# Designing a minibinder against a Bacteroidota RNA 2',3'-cyclic phosphodiesterase

This site on RNA 2',3'-cyclic phosphodiesterase mixes lysines and arginines with aromatic and aliphatic side chains. A binder has to cover the greasy patches without leaving nearby charges buried and unpaired.

Target sequence: MKRLFIAIHIKPSEEFLDVFDSIKEQLSDESIKWVEEENIHLTLRFIGEVDEDKARIIADKLHHLKPSSPIIFNIEGLQLFRNFADPKVIVTDIKPTQELSKLAEEINDELLQCGISLPEKPFTPHLTLGRIKRLRDKKLLQELISDLRNHYFQQISCTEFILFESILRPQGPIYKKIATYSQ

Starting binder, a 71-residue helical design: QYDDSLSEFELELFERLLRELLEQGRDSKYYGDEFDAAEEAMWYMMEFYGPYDDDDMDRLEDAAERIIKSQ

Predicted complex (target, then binder):
Amino acid sequence: MKRLFIAIHIKPSEEFLDVFDSIKEQLSDESIKWVEEENIHLTLRFIGEVDEDKARIIADKLHHLKPSSPIIFNIEGLQLFRNFADPKVIVTDIKPTQELSKLAEEINDELLQCGISLPEKPFTPHLTLGRIKRLRDKKLLQELISDLRNHYFQQISCTEFILFESILRPQGPIYKKIATYSQ
Amino acid sequence: QYDDSLSEFELELFERLLRELLEQGRDSKYYGDEFDAAEEAMWYMMEFYGPYDDDDMDRLEDAAERIIKSQ
Repeated sequence: MKRLFIAIHIKPSEEFLDVFDSIKEQLSDESIKWVEEENIHLTLRFIGEVDEDKARIIADKLHHLKPSSPIIFNIEGLQLFRNFADPKVIVTDIKPTQELSKLAEEINDELLQCGISLPEKPFTPHLTLGRIKRLRDKKLLQELISDLRNHYFQQISCTEFILFESILRPQGPIYKKIATYSQ
Repeated sequence: QYDDSLSEFELELFERLLRELLEQGRDSKYYGDEFDAAEEAMWYMMEFYGPYDDDDMDRLEDAAERIIKSQ
């Protein structure tokens, strides 16, 4: 069985990493699992577990969806999923979303032809930065989010998307690139 | 339309993932806490099937404790 998802790999700029490091330092007394730099990504579609034959079929089918032109978006704004009252995940926003949403729909249509059901959740593009295990100082977190709610992190010019395998390990996941889909 | 309730399938998947991670940790030179395996399995569930409310998170944590104690 392979655990699959489709995503845009994000290579953070030095400026992004400087702010990310500052966020980690300010929250250093909190129990948060930060996403490793190499694992930062924008998920287009979660697939889940499939067998080897299905994984191969999916990989082959996605070749029809190569991007025709770059998709341009900004990584901006720090926020919490679900909200401050129930803080689970520290994320950034993505803007604009129209081209990304179109790509996600095209991916969903191709996967449907492979027998993979449409997603149950709406497409809400974001980057996960960290998962909150235990929060001691909610006010500090709220102030940090407020300070960065409109912060511009980086612009991305996306020319490809990737089929990843998520290899679960006790120390943290490895994302193995199965295939890359570029112009 | 969105159901953030933990389903029977999702609970069975979580339990299977956790057992897999615990076995992997025993078979390798990873010397971390068994709760590291539970956290990774919970993270996978939240990312792929979440979000979950506090009651469902408690159900996942309770299942993890039962499995770890039975190992």

All structures and binding outcomes here come from computation, not experiment. Each variant is compared with the baseline, meaning the best design so far.

## L17P and Y44V

L17P with Y44V is predicted to make binding much worse. Binder L17 (helix 1) and Y44 (helix 2) both rest against target R3 and L168, and the variant has no reliable pose. Proline may disrupt the helix and valine may leave a gap, but their effects cannot be separated.

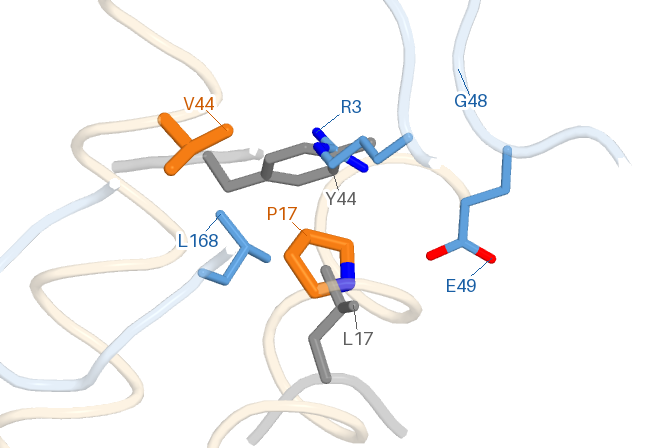
L17P and Y44V near target R3 and L168, with old side chains gray, new ones orange and target residues blue. In every panel, a dashed line is a polar contact in that particular model; a bond that most other predictions lack is treated as absent in the text.

## W43Y and Y52Q

With W43Y and Y52Q, the binder likely ranks below the baseline. W43 lies against target R131, whereas Y43 also reaches K88, V89 and K133 and hydrogen-bonds to the I132 backbone. Loop residue 52 goes from grazing target R82 to hydrogen-bonding with R82 and K121. Binder E40 and L21, however, lose contacts with the target's 169–172 loop, which may offset those gains.

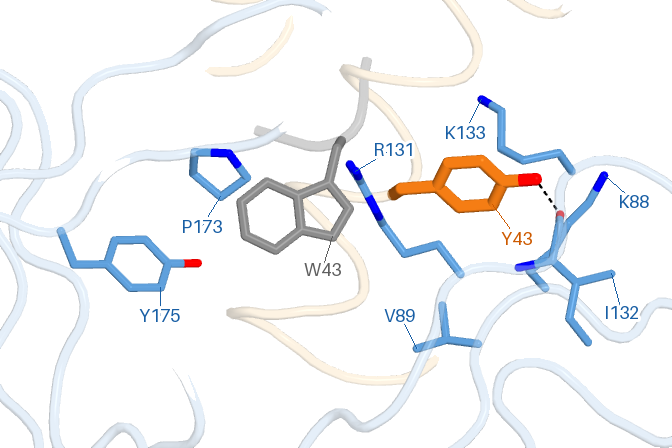
W43Y beside target K88, V89, R131 and K133.

## E47Y

E47Y is expected to decrease binding. Binder E47, in helix 2, sits against target F46 and forms a salt bridge with R131. Tyrosine gives no dependable pose, plausibly because it removes the charge and adds bulk.

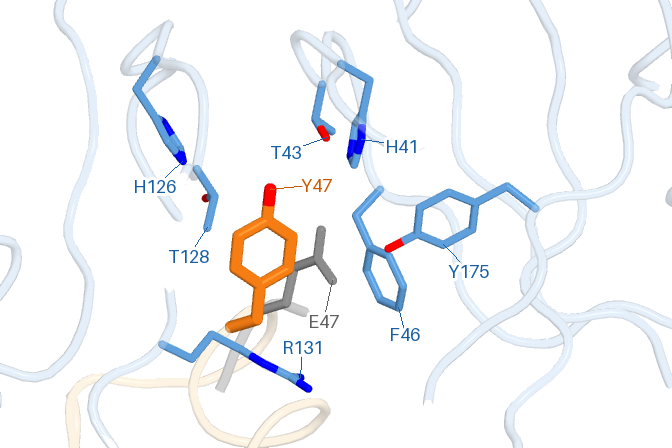
E47Y among target H41, F46, R131 and Y175.

## L21E and E47F

For L21E with E47F, the prediction is a large loss of affinity. The pose becomes uncertain. Glutamate puts a charge where binder L21 covers target L168, R169 and P170, while phenylalanine cannot pair with target R131. Either could be responsible.

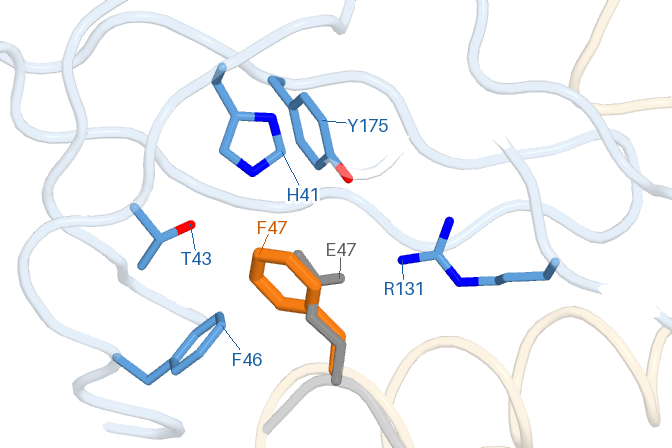
E47F overlaid on the earlier pose, near target F46 and R131.

## L17R and E20A

L17R with E20A sharply lowers predicted affinity. No convincing pose emerges. Both helix 1 positions face target R3, L17 through packing and E20 through a salt bridge. Adding a cation while removing the acid probably makes this patch repulsive.

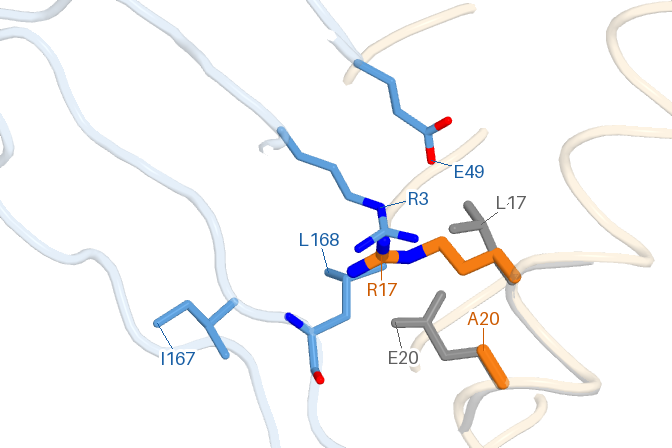
L17R and E20A overlaid on the earlier pose, near target R3 and L168.

## E20Q and M57L

E20Q with M57L leaves modelled binding about the same. Q20 only brushes target R3, and L57 in helix 3 loses methionine's marginal contact with target K88. The R3 salt bridge looks dispensable here, although a new one between binder D36 and target K133 may compensate.

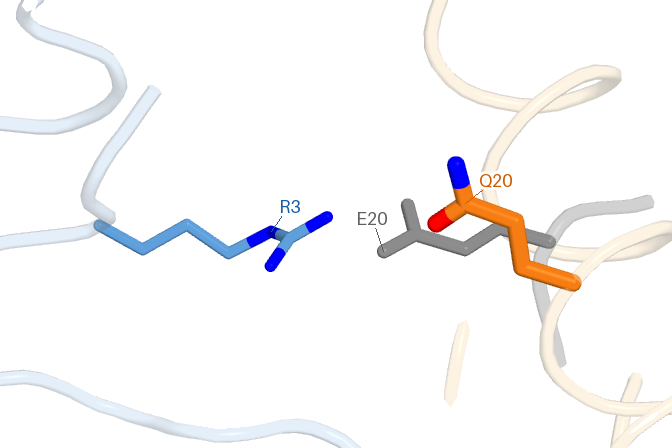
E20Q beside target R3.

## Y2W and L21P

With Y2W and L21P, the binder is predicted to fall below the baseline. Y2, in the N-terminal loop, originally lies on target P122, but the variant cannot be placed reliably. Proline could distort helix 1 where it meets target L168 and P170, though tryptophan may contribute too.

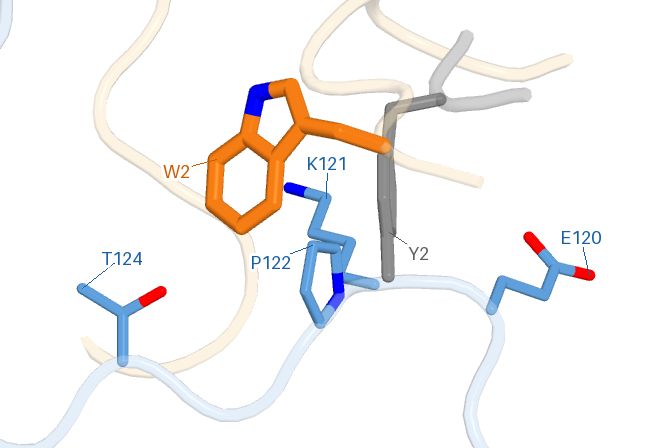
Y2W near target K121 and P122.

## L21R and E39K

Binding is expected to drop steeply with L21R and E39K. Arginine replaces a hydrophobic contact beside target R169, and lysine removes helix 2's salt bridge to target K133. Added positive charge may be the trouble, but with no trustworthy pose, neither substitution can be singled out.

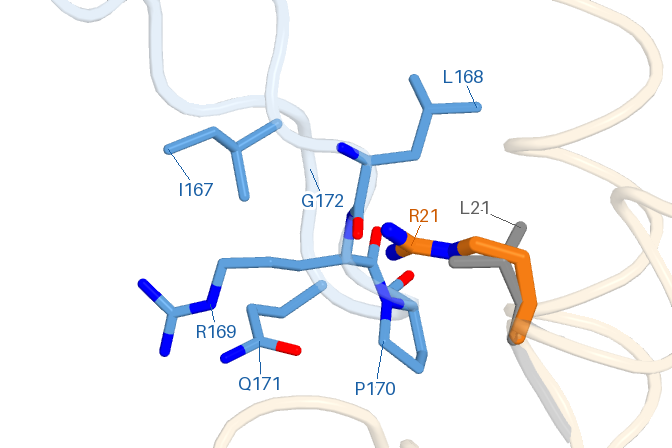
L21R overlaid on the earlier pose, near target L168, R169 and P170.

## F48E

For F48E, the prediction is essentially unchanged affinity. Binder F48, in helix 2, nestles against target F5, F46 and G48, while glutamate only skims the area. The D36 bridge to target K133 reappears, but the contacts do not clearly explain this tolerance.

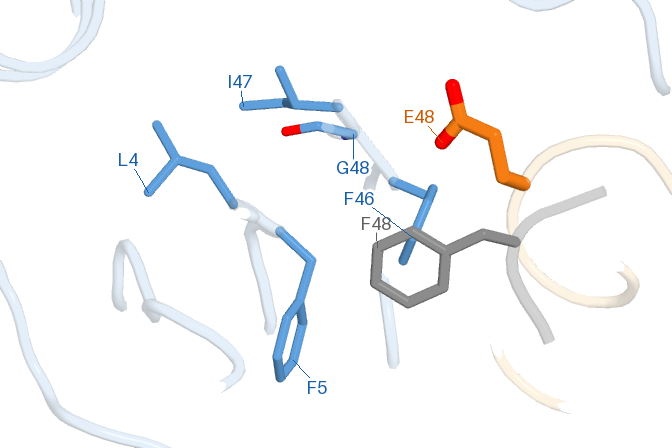
F48E near target F5, F46 and G48.

## E40R and E47M

E40R with E47M greatly lowers predicted affinity. Binder E40 pairs with target K33 and touches P170 and G172, while E47 pairs with R131. The variant has neither acid and no credible pose, suggesting that this face of helix 2 needs some negative charge.

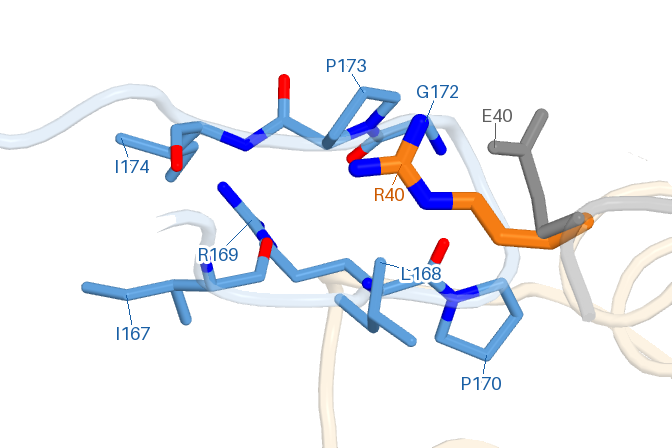
E40R overlaid on the earlier pose, near target P170, G172 and P173.

## Y2A

Y2A is predicted to make little difference to binding. Alanine gives up the ring's contact with target P122, so that contact probably contributes little.

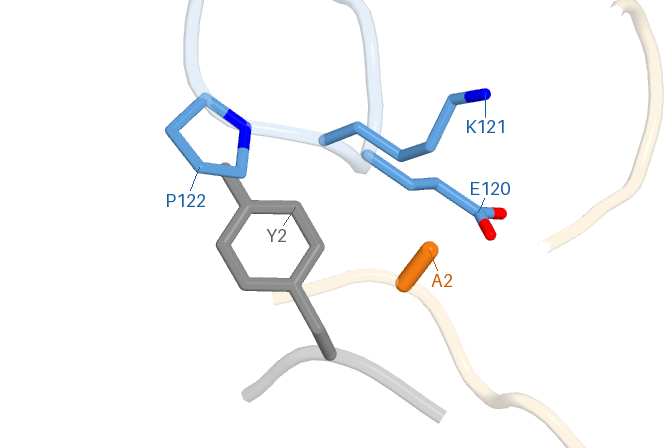
Y2A near target K121 and P122.

## Y2I

With Y2I, the binder likely ranks alongside the baseline. Isoleucine also makes no lasting target contact, supporting the view that this position is peripheral.

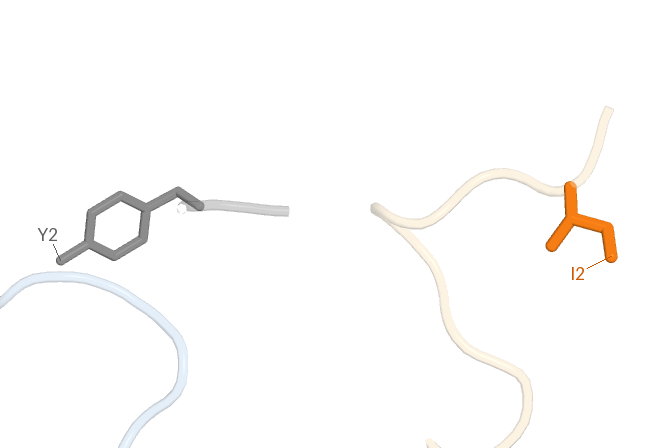
Y2I with the old binder overlaid on the new pose and no target residue close enough to draw.

## L13E

Binding is expected to stay level with L13E. Binder L13, in helix 1, grazes target E49, so glutamate brings like charges together. New backbone hydrogen bonds from binder M46 and E47 to target K121, plus the D36 bridge, may balance that.

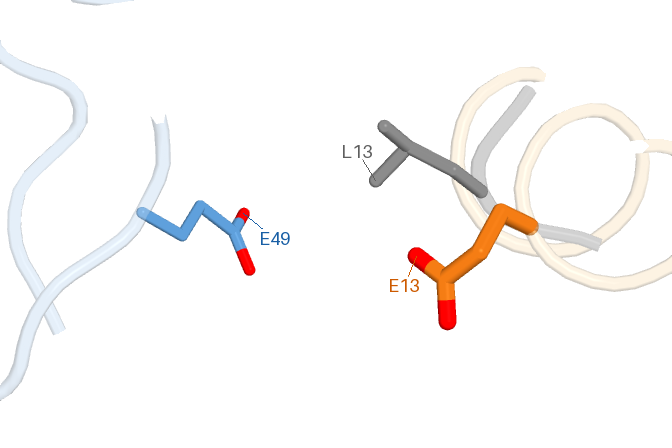
L13E beside target E49.

## L13I and D54A

For L13I with D54A, predicted affinity is about the same. Neither new residue keeps a steady target contact. Binder D54, in helix 3, pairs with target K88 but also sits near target D86, so alanine may remove an attraction and a repulsion together.

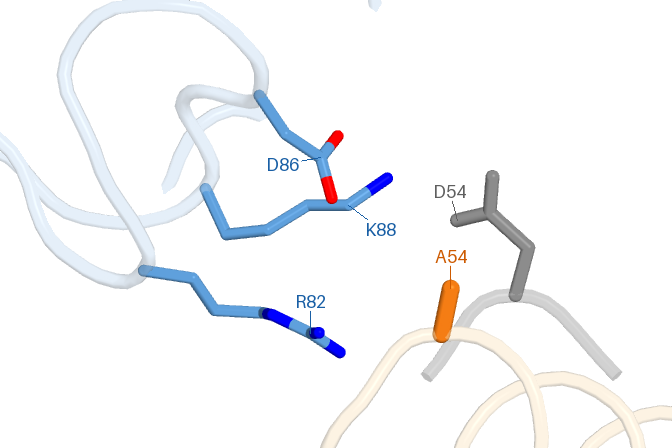
D54A near target R82, D86 and K88.

## E39R

E39R raises predicted affinity and becomes the baseline. Arginine still lies along target K133, but like charges replace the salt bridge. Binder D36 now pairs with K133, and W43 gains packing against target K33. The D36 bridge also appears in neutral variants, so the extra tryptophan packing may matter more. The charge reversal alone does not explain the gain.

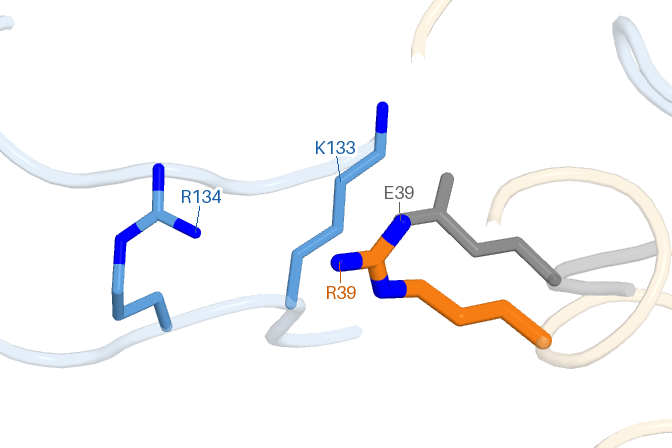
E39R beside target K133 and R134.

## W43Y

On the E39R baseline, W43Y is predicted to weaken binding. Tryptophan spans target K33, R131 and K133, whereas tyrosine keeps only R131, and binder F48 loses target G48. New polar contacts from binder E40 and E47 do not make up for it. The larger indole probably suits these long, basic side chains better, consistent with the earlier W43Y pair.

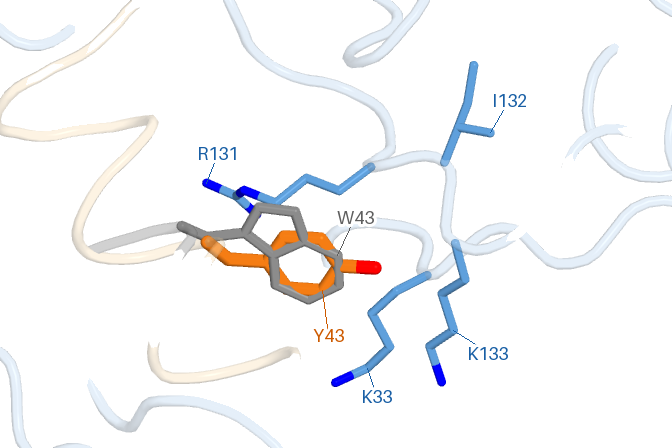
W43Y among target K33, R131, I132 and K133.

## E47D

With E47D added to E39R, the binder likely ranks below the baseline. Aspartate retains both the target F46 contact and the R131 salt bridge, and binder E40 gains a bridge to K33. The contacts do not explain the loss, though the shorter side chain may pair with poorer geometry.

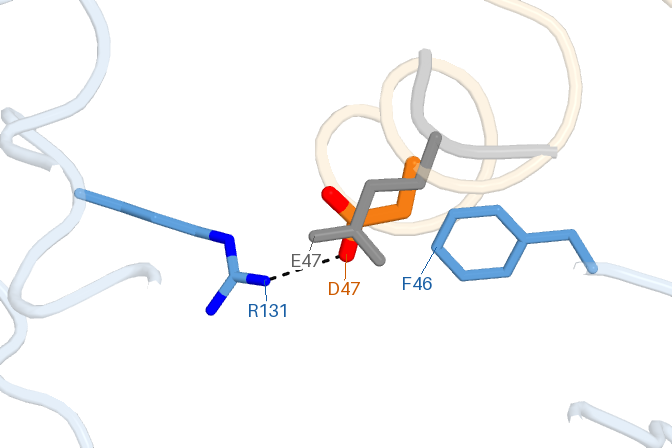
E47D beside target F46 and R131.

## Y49F and P51N

Adding Y49F and P51N to E39R is expected to increase binding, and both are kept. Residue 49, in helix 2, moves from brushing target E49 and K121 to packing against F46. Loop residue 51 leaves target K121 for F81 and R82, hydrogen-bonding to the R82 backbone.

The whole pose shifts: binder F9 reaches target F46, S7 hydrogen-bonds to E120, and R16 escapes the like charge of R3. In exchange, binder E40 leaves P170 and G172, and E10 approaches the acidic E120. Losing a hydroxyl may favor burial, and replacing proline may free the loop, but neither substitution is tested alone.

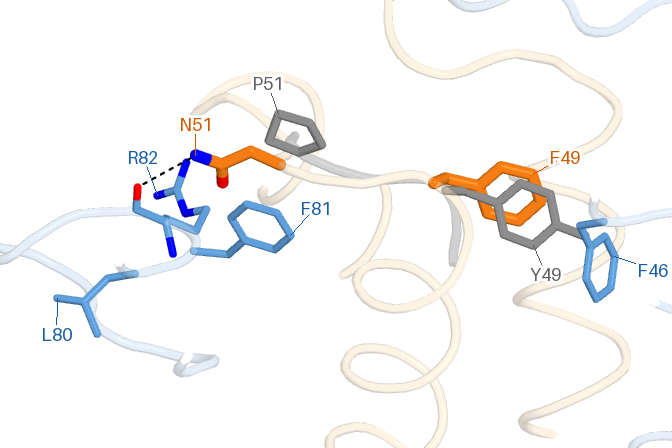
Y49F and P51N near target F46, F81 and R82, with the old binder overlaid on the new pose.

## What this target wants from a binder

The best design carries E39R, Y49F and P51N. It is predicted to bind far better than the start, with a confidently modelled interface.

Final sequence: QYDDSLSEFELELFERLLRELLEQGRDSKYYGDEFDAAREAMWYMMEFFGNYDDDDMDRLEDAAERIIKSQ

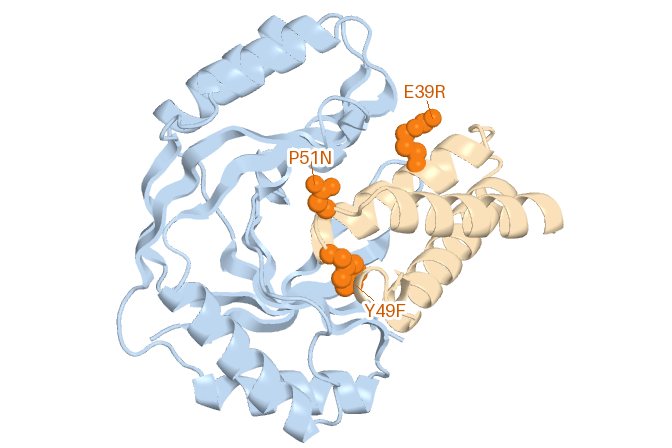
The final complex, with the target pale blue, the binder pale orange and substituted side chains as orange spheres.

The predictions favor tryptophan at binder position 43, against target K33, R131 and K133, and glutamate at 47, paired with R131. Single substitutions support both, as they do arginine at 39, where neighboring D36 pairs with target K133.

Paired substitutions suggest keeping hydrophobic L17, L21 and Y44 around target L168, and acidic E40 opposite K33. The final model also favors nonpolar cover for target F46, including binder F49, and hydrogen bonds from the loop around N51 to target R82.

Binder positions 2, 13, 20, 48, 54 and 57 tolerate the neutral variants' changes in the starting pose, but several make new contacts after the shift and may be less forgiving there. The predictions argue against prolines in helix 1, charges at 17 or 21, tyrosine at 43, and shortening or neutralizing E47.